Nanobody swaps against a factor H binding protein-like domain

The target is the factor H binding protein-like C-terminal domain-containing protein of Neisseria weixii: MSGSFQYKGVALSSNGQGVFNYHVDFAQKTGSGEITGLKEHGHITLHKAVITDKLDSTLFQGITSKPMAGIEGKATGSNLDCNPVYRLGFFGPKAEEIAGHIEVRNQDPIHKHTYTTHPIGFSGLRQ

The starting nanobody, numbered sequentially along its chain, is: QVQLQESGGGLVQPGGSLRLSCAASGSTSRSSVMGWYRQTPGNQRELVATILSRIFGFYADSLKGRFTISRENAENTVYLQMNSLKPEDTAIYYCKYTPLSRSDELEDYWGQGTQVTVSS

This is the structural model for those sequences.
């Protein structure tokens, strides 16, 4: 697969639905993107990261724990403590779809050495 | 041109269980958001659960643990397993289907609703 492609779709949290946009450069083997419209997080940046063949597939329903092609990178935004990691996988024979999540961690205000996790899920189609 | 077929509602005693299903047919997409909302008289529809095609579901915080959403992607069918039902769960439950598309404007499709009544 060569060339650069845009992916657009939706992001979900327990509080609502937002817009997912992602760019993959298969020649440079990198991707980056953003999530908007999730009120509690503002503009989420999905920072540039490299394509790997060793993504942990346990994120995805019905897939055994085999490594797969995907991207793992850092995310930043409002209420995203500790620069959480985003992970996405490529789906379809021509990477027609991507899907993944951010594990959102926030410090528990009562138990100061623990963190509450609130996942954000996303999926997009190649434009 | 998407049609939603809902089923599984009805009358149940407190502590009982029901399983709702919703099948999308017509011009469906392999990649979609499906979910369930509920509505009582005089109130707005509220989120119950949603699910993407390839990843786990998302639930309203108050319902986590009692309700489970799942889907069969090959058939564009979503299920809501409702356990330990309480009278406050009485509502009309609506299926929502949002296909992902290359368009900037996503189109939502809603089912006709199915009544769930929890009463002794």
């Amino acid at each position: 697969m060569s060339g650069s492609f845009q992916y657009k779709g939706v992001a979900l949290s327990s509080n609502g639905q937002g817009v997912f946009n992602y760019h993959v450069d298969f020649a440079q083997k990198t991707g980056s993107g953003e999530i908007t419209g999730l009120k509690e997080h503002g503009h989420i940046t999905l920072h540039k990261a490299v394509i790997t063949d060793k993504l942990d597939s346990t994120l995805f329903q019905g897939i055994t724990s085999k490594p797969m092609a995907g991207i793992e990178g850092k995310a930043t935004g409002s209420n995203l403590d500790c620069n959480p990691v985003y992970r996405l996988g490529f789906f379809g024979p021509k990477a027609e779809e991507i899907a993944g999540h951010i594990e959102v961690r926030n410090q528990d205000p009562i138990h100061k050495h623990t963190y509450t996790t609130h996942p954000i899920g996303f999926s997009g189609l190649r434009q | 041109q998407v049609q939603l077929q809902e089923s599984g509602g009805g009358l149940v005693q407190p502590g009982g269980s029901l399983r709702l299903s919703c099948a999308a047919s017509g011009s469906t997409s392999r990649s979609s958001v499906m979910g369930w909302y509920r509505q009582t008289p005089g109130n707005q529809r509220e989120l119950v659960a949603t699910i993407l095609s390839r990843i786990f579901g998302f639930y309203a915080d108050s319902l986590k643990g009692r309700f489970t959403i799942s889907r069969e992607n090959a058939e564009n069918t979503v299920y809501l397993q409702m356990n330990s039902l309480k009278p406050e769960d009485t509502a009309i439950y609506y299926c929502k289907y949002t296909p992902l598309s290359r368009s900037d404007e996503l189109e939502d499709y809603w089912g006709q609703g199915t009544q769930v009544t929890v009463s002794s």

Binding was never measured; every structure and effect described here is a computed prediction.

What does Ser31→Asn/Leu100→His do to the starting nanobody, the first baseline? Predicted affinity is lower. Ser31 in CDR1 had hydrogen-bonded to the target's Glu97 and touched its Leu125, while Leu100 in CDR3 lay against target Val10, Ser123 and Leu125. A polar histidine may suit that largely nonpolar patch poorly, but the mutant cannot be placed reliably, so this is conjecture.

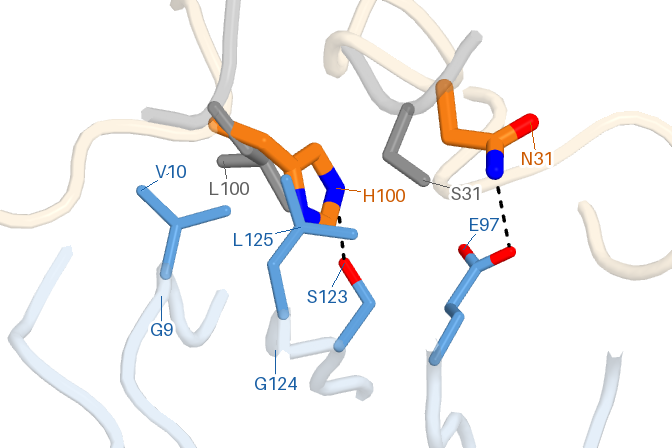
Ser31→Asn/Leu100→His near Val10, Glu97 and Leu125, with old side chains gray, new ones orange and target residues blue. Here and below, any dashes link polar atoms that lie close in one sampled model; the description keeps to bonds found in a majority of the models.

How does Leu52→Gln/Asp104→Thr compare? Predicted affinity is about the same, and the baseline stays. In CDR2, Leu52 rested on the target's Leu12 and Gly121 to Ser123, whereas glutamine only skims the surface. In CDR3, Thr104 replaces a salt bridge to target Lys8 with a backbone hydrogen bond. New contacts elsewhere, including Phe56 against target His118, may offset the losses.

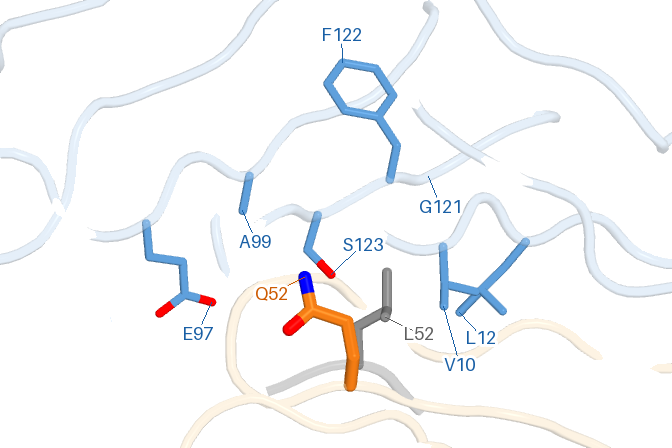
Leu52→Gln beside target Leu12 and Gly121 to Ser123.

What happens with Arg102→Phe/Asp104→Phe in CDR3? The pair is predicted to impair binding. Arg102 had hydrogen-bonded to the backbone of target Gln127, and Asp104 had paired with target Lys8. Phenylalanine side chains can form neither bond, a plausible cost, though the mutant has no dependable pose to inspect.

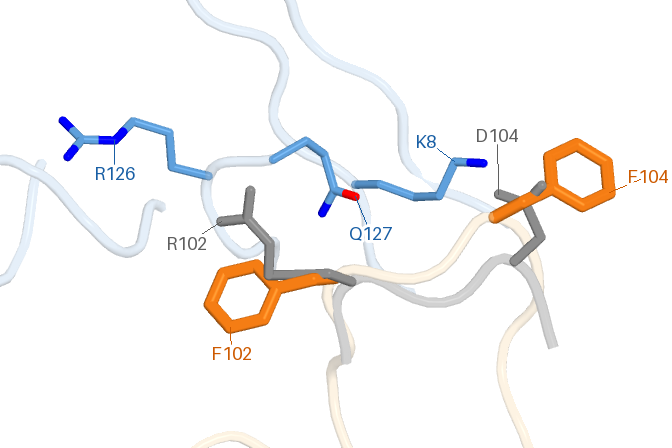
Arg102→Phe/Asp104→Phe with target Lys8 and Gln127.

And Ser53→Thr/Phe58→Val in CDR2? Predicted affinity is higher, making this the new baseline. Position 53 stays marginal, brushing target Gln61 instead of Glu97. Val58 keeps the target's Leu12 and Ser13 but gives up the ring's reach to Pro119, Ile120 and Gly121. A large aromatic seems unnecessary here, although the contacts do not explain the gain.

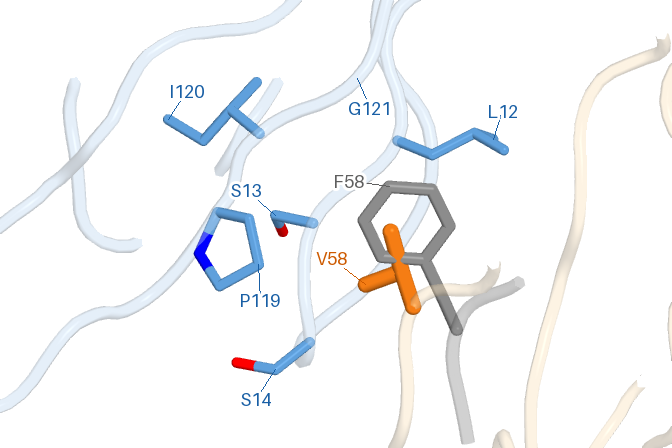
Phe58→Val near target Leu12, Ser13 and Pro119 to Gly121.

What comes of Ser29→Phe/Ser31→Ala in CDR1? Predicted affinity is much lower. Position 29 has no lasting contact with the target in either form. Ala31 loses the hydrogen bond to target Glu97 and merely grazes that residue, Ser123 and Leu125. Losing a polar partner for Glu97 could matter, as could an unused hydrophobic ring on the loop.

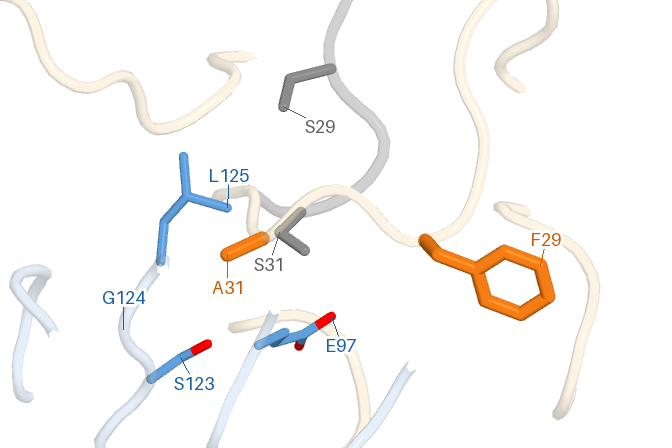
Ser29→Phe/Ser31→Ala with target Glu97 and Ser123 to Leu125.

How does Ile51→Asn/Asp104→Gln fare? It is predicted to impair binding. Position 51 in CDR2 hardly meets the target before or after. Neutral Gln104 loses the salt bridge to target Lys8, and Arg54 comes away from target Ala99. Since the mutant with Thr104 held level without that bridge, the polar asparagine may share the blame, perhaps by unsettling CDR2.

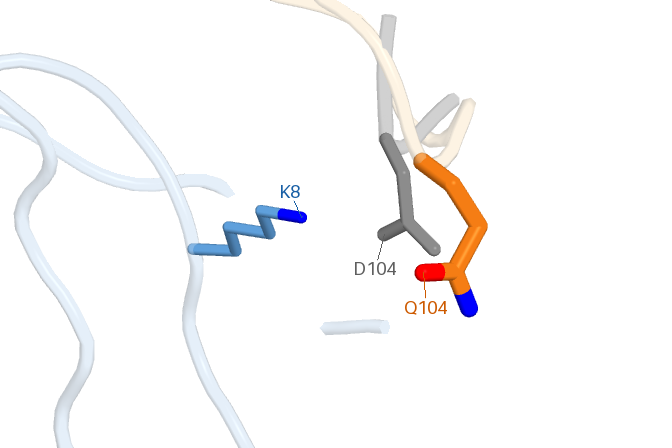
Asp104→Gln beside target Lys8.

What about Ser31→Leu/Leu106→Gly? Predicted affinity drops sharply. Leu31 settles against the target's Ser123 to Leu125 but cannot hydrogen-bond to Glu97. In CDR3, Gly106 loses a light touch on target Val10, and Leu100 withdraws from target Ser123 and Leu125. Leu31 may be displacing Leu100, or the glycine may loosen the loop.

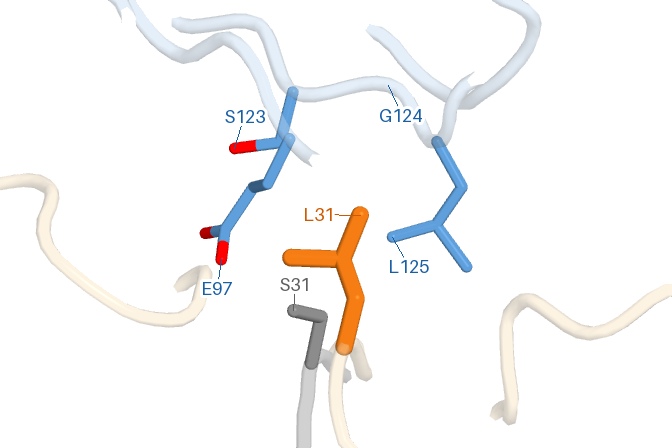
Ser31→Leu near target Glu97 and Ser123 to Leu125.

What is the effect of Ser31→Ala/Thr53→Arg? It is predicted to improve binding and becomes the baseline. Where threonine scarcely reached the target, Arg53 forms a salt bridge with Glu97 and a hydrogen bond with Ser123. Ala31 gives up its bond to Glu97 and nestles against target Ser123 to Leu125. The nanobody shifts: Arg30 also pairs with Glu97, Phe56 meets target Leu12, and Arg54 loses its backbone bond to target Gln61. Ala31 appeared in a much poorer mutant earlier, so it may be acceptable now because arginines engage Glu97.

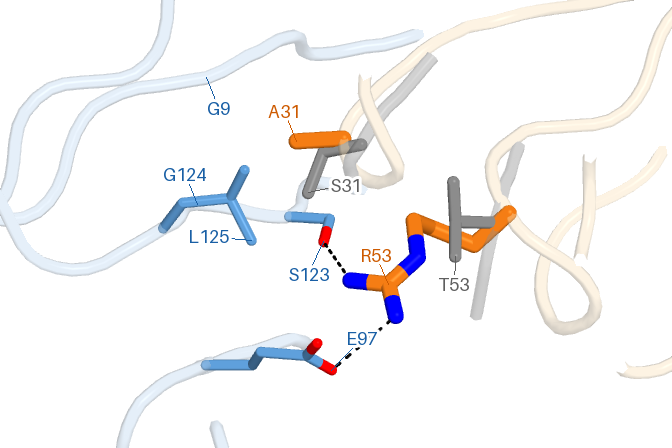
Ser31→Ala/Thr53→Arg near target Glu97 and Ser123 to Leu125, with the old binder laid onto the new pose.

Where does Val33→Ala/Lys96→Thr lead? To lower predicted affinity. Val33 in CDR1 had pressed against the target's Leu12 and Gln17, while the shorter alanine only brushes Val10 and Gln17. Position 96, at the base of CDR3, loses a faint contact with that same Gln17. Thinner hydrophobic cover over this strand surface is a likely cause.

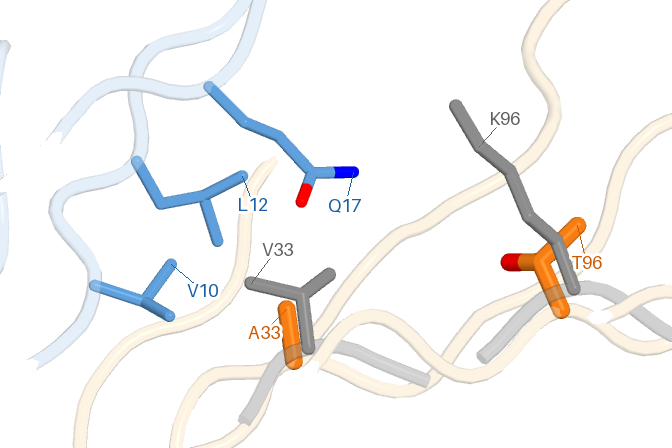
Val33→Ala/Lys96→Thr with target Val10, Leu12 and Gln17.

What does Leu52→Phe/Pro99→Gly bring? Predicted affinity is lower. Phe52 covers the same target residues as leucine, and position 99 in CDR3 remains at the fringe of target Val10. Meanwhile Arg30 loses its salt bridge to target Glu97, and Val33 leaves target Gln17. Either the bulkier ring or a more flexible CDR3 could disturb these neighbours.

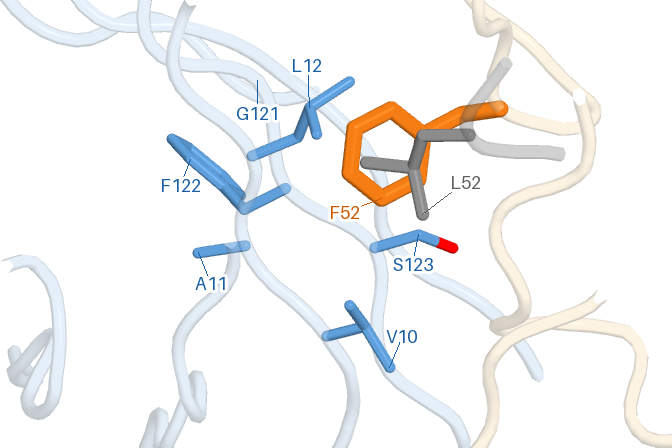
Leu52→Phe beside target Val10, Leu12 and Gly121 to Ser123.

How does Val33→Ile/Arg54→Glu turn out? Predicted affinity is higher, and both swaps enter the baseline. Ile33 keeps the target's Leu12 and Gln17 and, being one carbon larger, adds Val10. Position 54 in CDR2 has no persistent target contact with either charge, while Arg53 gains target Ala99. Fuller packing at 33 fits the loss seen with alanine, though neither swap is tested alone.

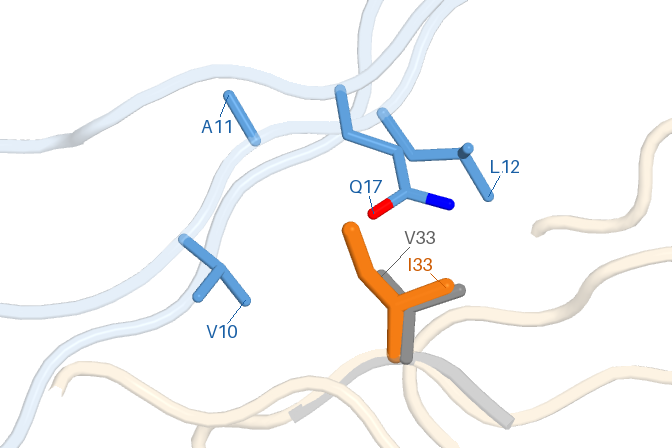
Val33→Ile against target Val10, Leu12 and Gln17.

What follows from Pro99→Lys/Asp104→Gly in CDR3? Predicted affinity is essentially unchanged, so the baseline stands. Lys99, like proline, only grazes target Val10. Gly104 gives up both packing and the salt bridge with target Lys8, again suggesting that this bridge is dispensable.

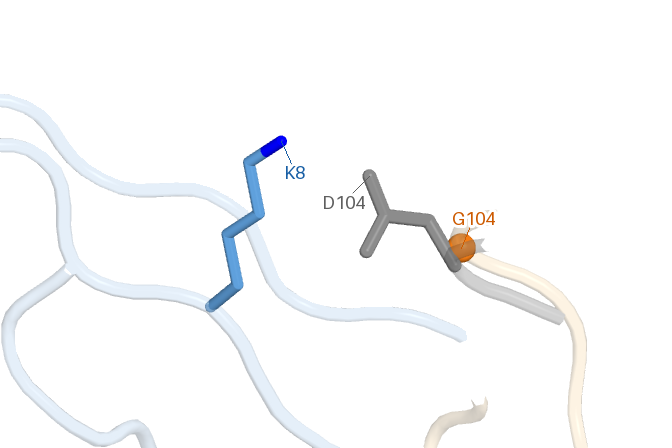
Asp104→Gly near target Lys8.

And Ser32→Gly/Ile55→Met? The pair is predicted to impair binding severely. Met55 in CDR2 keeps isoleucine's contacts with the target's Phe60 and Gln61, adding Ala99 and a backbone hydrogen bond to Gln61. In CDR1, Gly32 loses a slight contact with target Val10, and Ala31 lifts off target Ser123 and Gly124. Glycine may slacken CDR1, but the contacts alone hardly account for so large a drop.

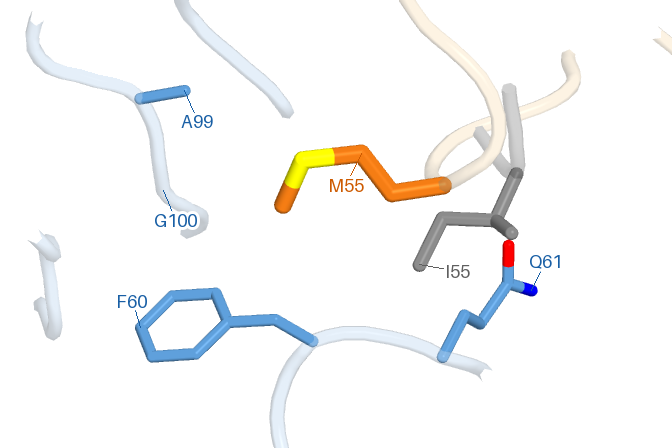
Ile55→Met with target Phe60, Gln61 and Ala99.

What does Arg53→Phe/Phe56→Leu do in CDR2? Predicted affinity is far lower. Arg53 had bridged to the target's Glu97, which phenylalanine cannot do. Phe56 had spanned target Leu12, His118, Ile120 and Gly121, a broad surface that leucine may cover less well. With no trustworthy pose for the mutant, both explanations are tentative.

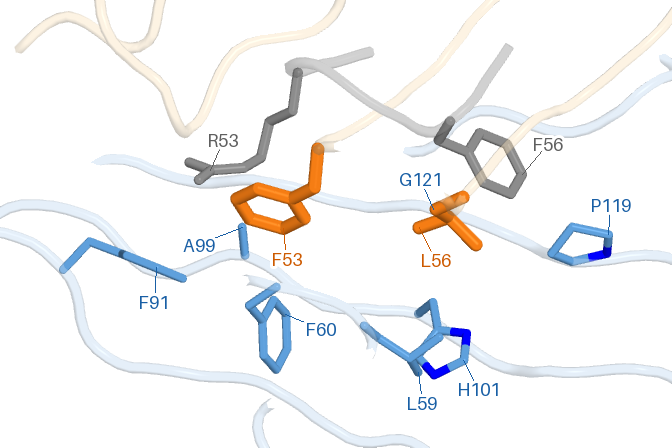
Arg53→Phe/Phe56→Leu near target Phe91, Ala99, His101 and Gly121.

What is the result of Leu52→Phe/Ile55→Asp? Predicted affinity falls steeply. Phe52 loses target Ser123, and Asp55 loses target Gln61 while placing a charge against the nonpolar Phe60, probably a poor match. The nanobody moves, drawing Ala31 off target Ser123 and Gly124, and Ile33 off target Leu12. Both mutants carrying Phe52 fare poorly, so its bulk may contribute.

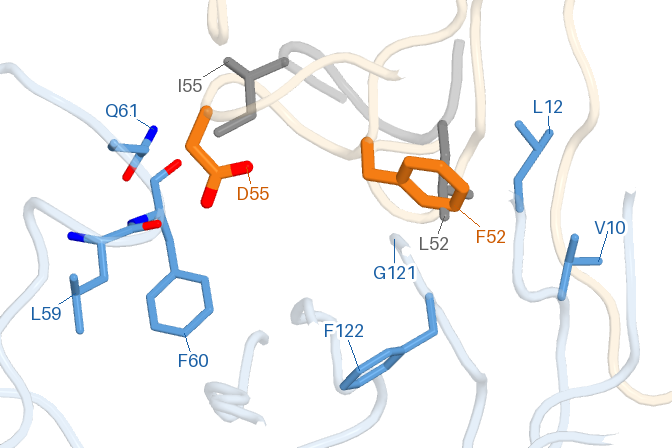
Leu52→Phe/Ile55→Asp with target Leu12, Phe60, Gln61 and Phe122.

How does Arg53→Tyr/Leu100→Tyr perform? Much lower affinity is predicted. Tyr53 keeps target Ala99, but loses Ser123 and offers Glu97 a neutral hydrogen bond in place of a salt bridge. Tyr100 touches the same target residues as leucine now does: Lys8, Gly9 and Val19. The missing charge at 53 is the likelier cause, consistent with the Phe53 mutant.

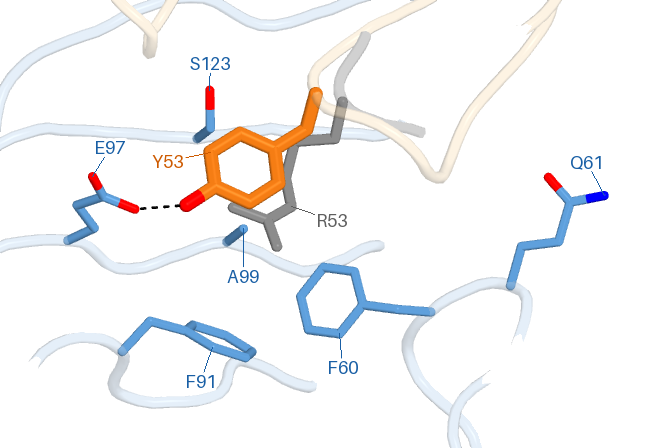
Arg53→Tyr near target Glu97, Ala99 and Ser123.

The best design overall carries Ser31→Ala/Val33→Ile/Ser53→Arg/Arg54→Glu/Phe58→Val, with a confidently modelled interface and far higher predicted affinity than the start: QVQLQESGGGLVQPGGSLRLSCAASGSTSRASIMGWYRQTPGNQRELVATILREIFGVYADSLKGRFTISRENAENTVYLQMNSLKPEDTAIYYCKYTPLSRSDELEDYWGQGTQVTVSS

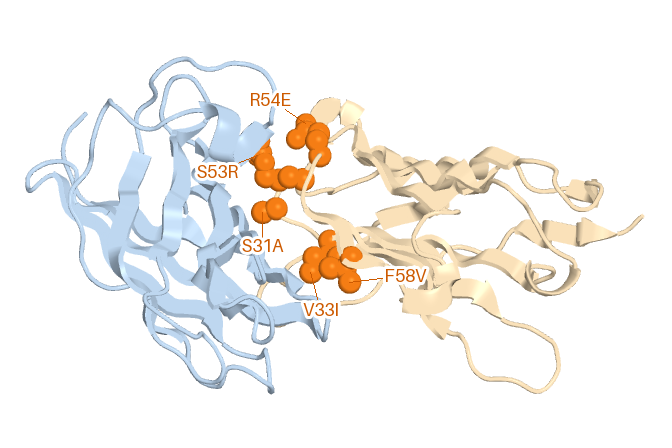
The whole final complex, target pale blue and nanobody pale orange, with side chains that differ from the start as orange spheres.

So what does this target want from a binder? The predictions favor a positive charge at nanobody position 53, facing the target's Glu97, beside hydrophobic cover of its strands. Ile33 fills the space over target Val10, Leu12 and Gln17, while Leu52, Phe56 and a compact Val58 gather around that Leu12. Nonpolar Ile55 meets target Phe60 and Gln61, and a small Ala31, in company with Arg53, fits against target Ser123 to Leu125. Leu100 and Leu106 extend the cover to target Val19, whereas the bridge from Asp104 to target Lys8 appears optional.

The predictions argue against aromatics at 53, phenylalanine at 52, an acid at 55, shrinking 33, and glycine at 32 or 106. Every swap was made in a pair, so these preferences for single positions remain inferences.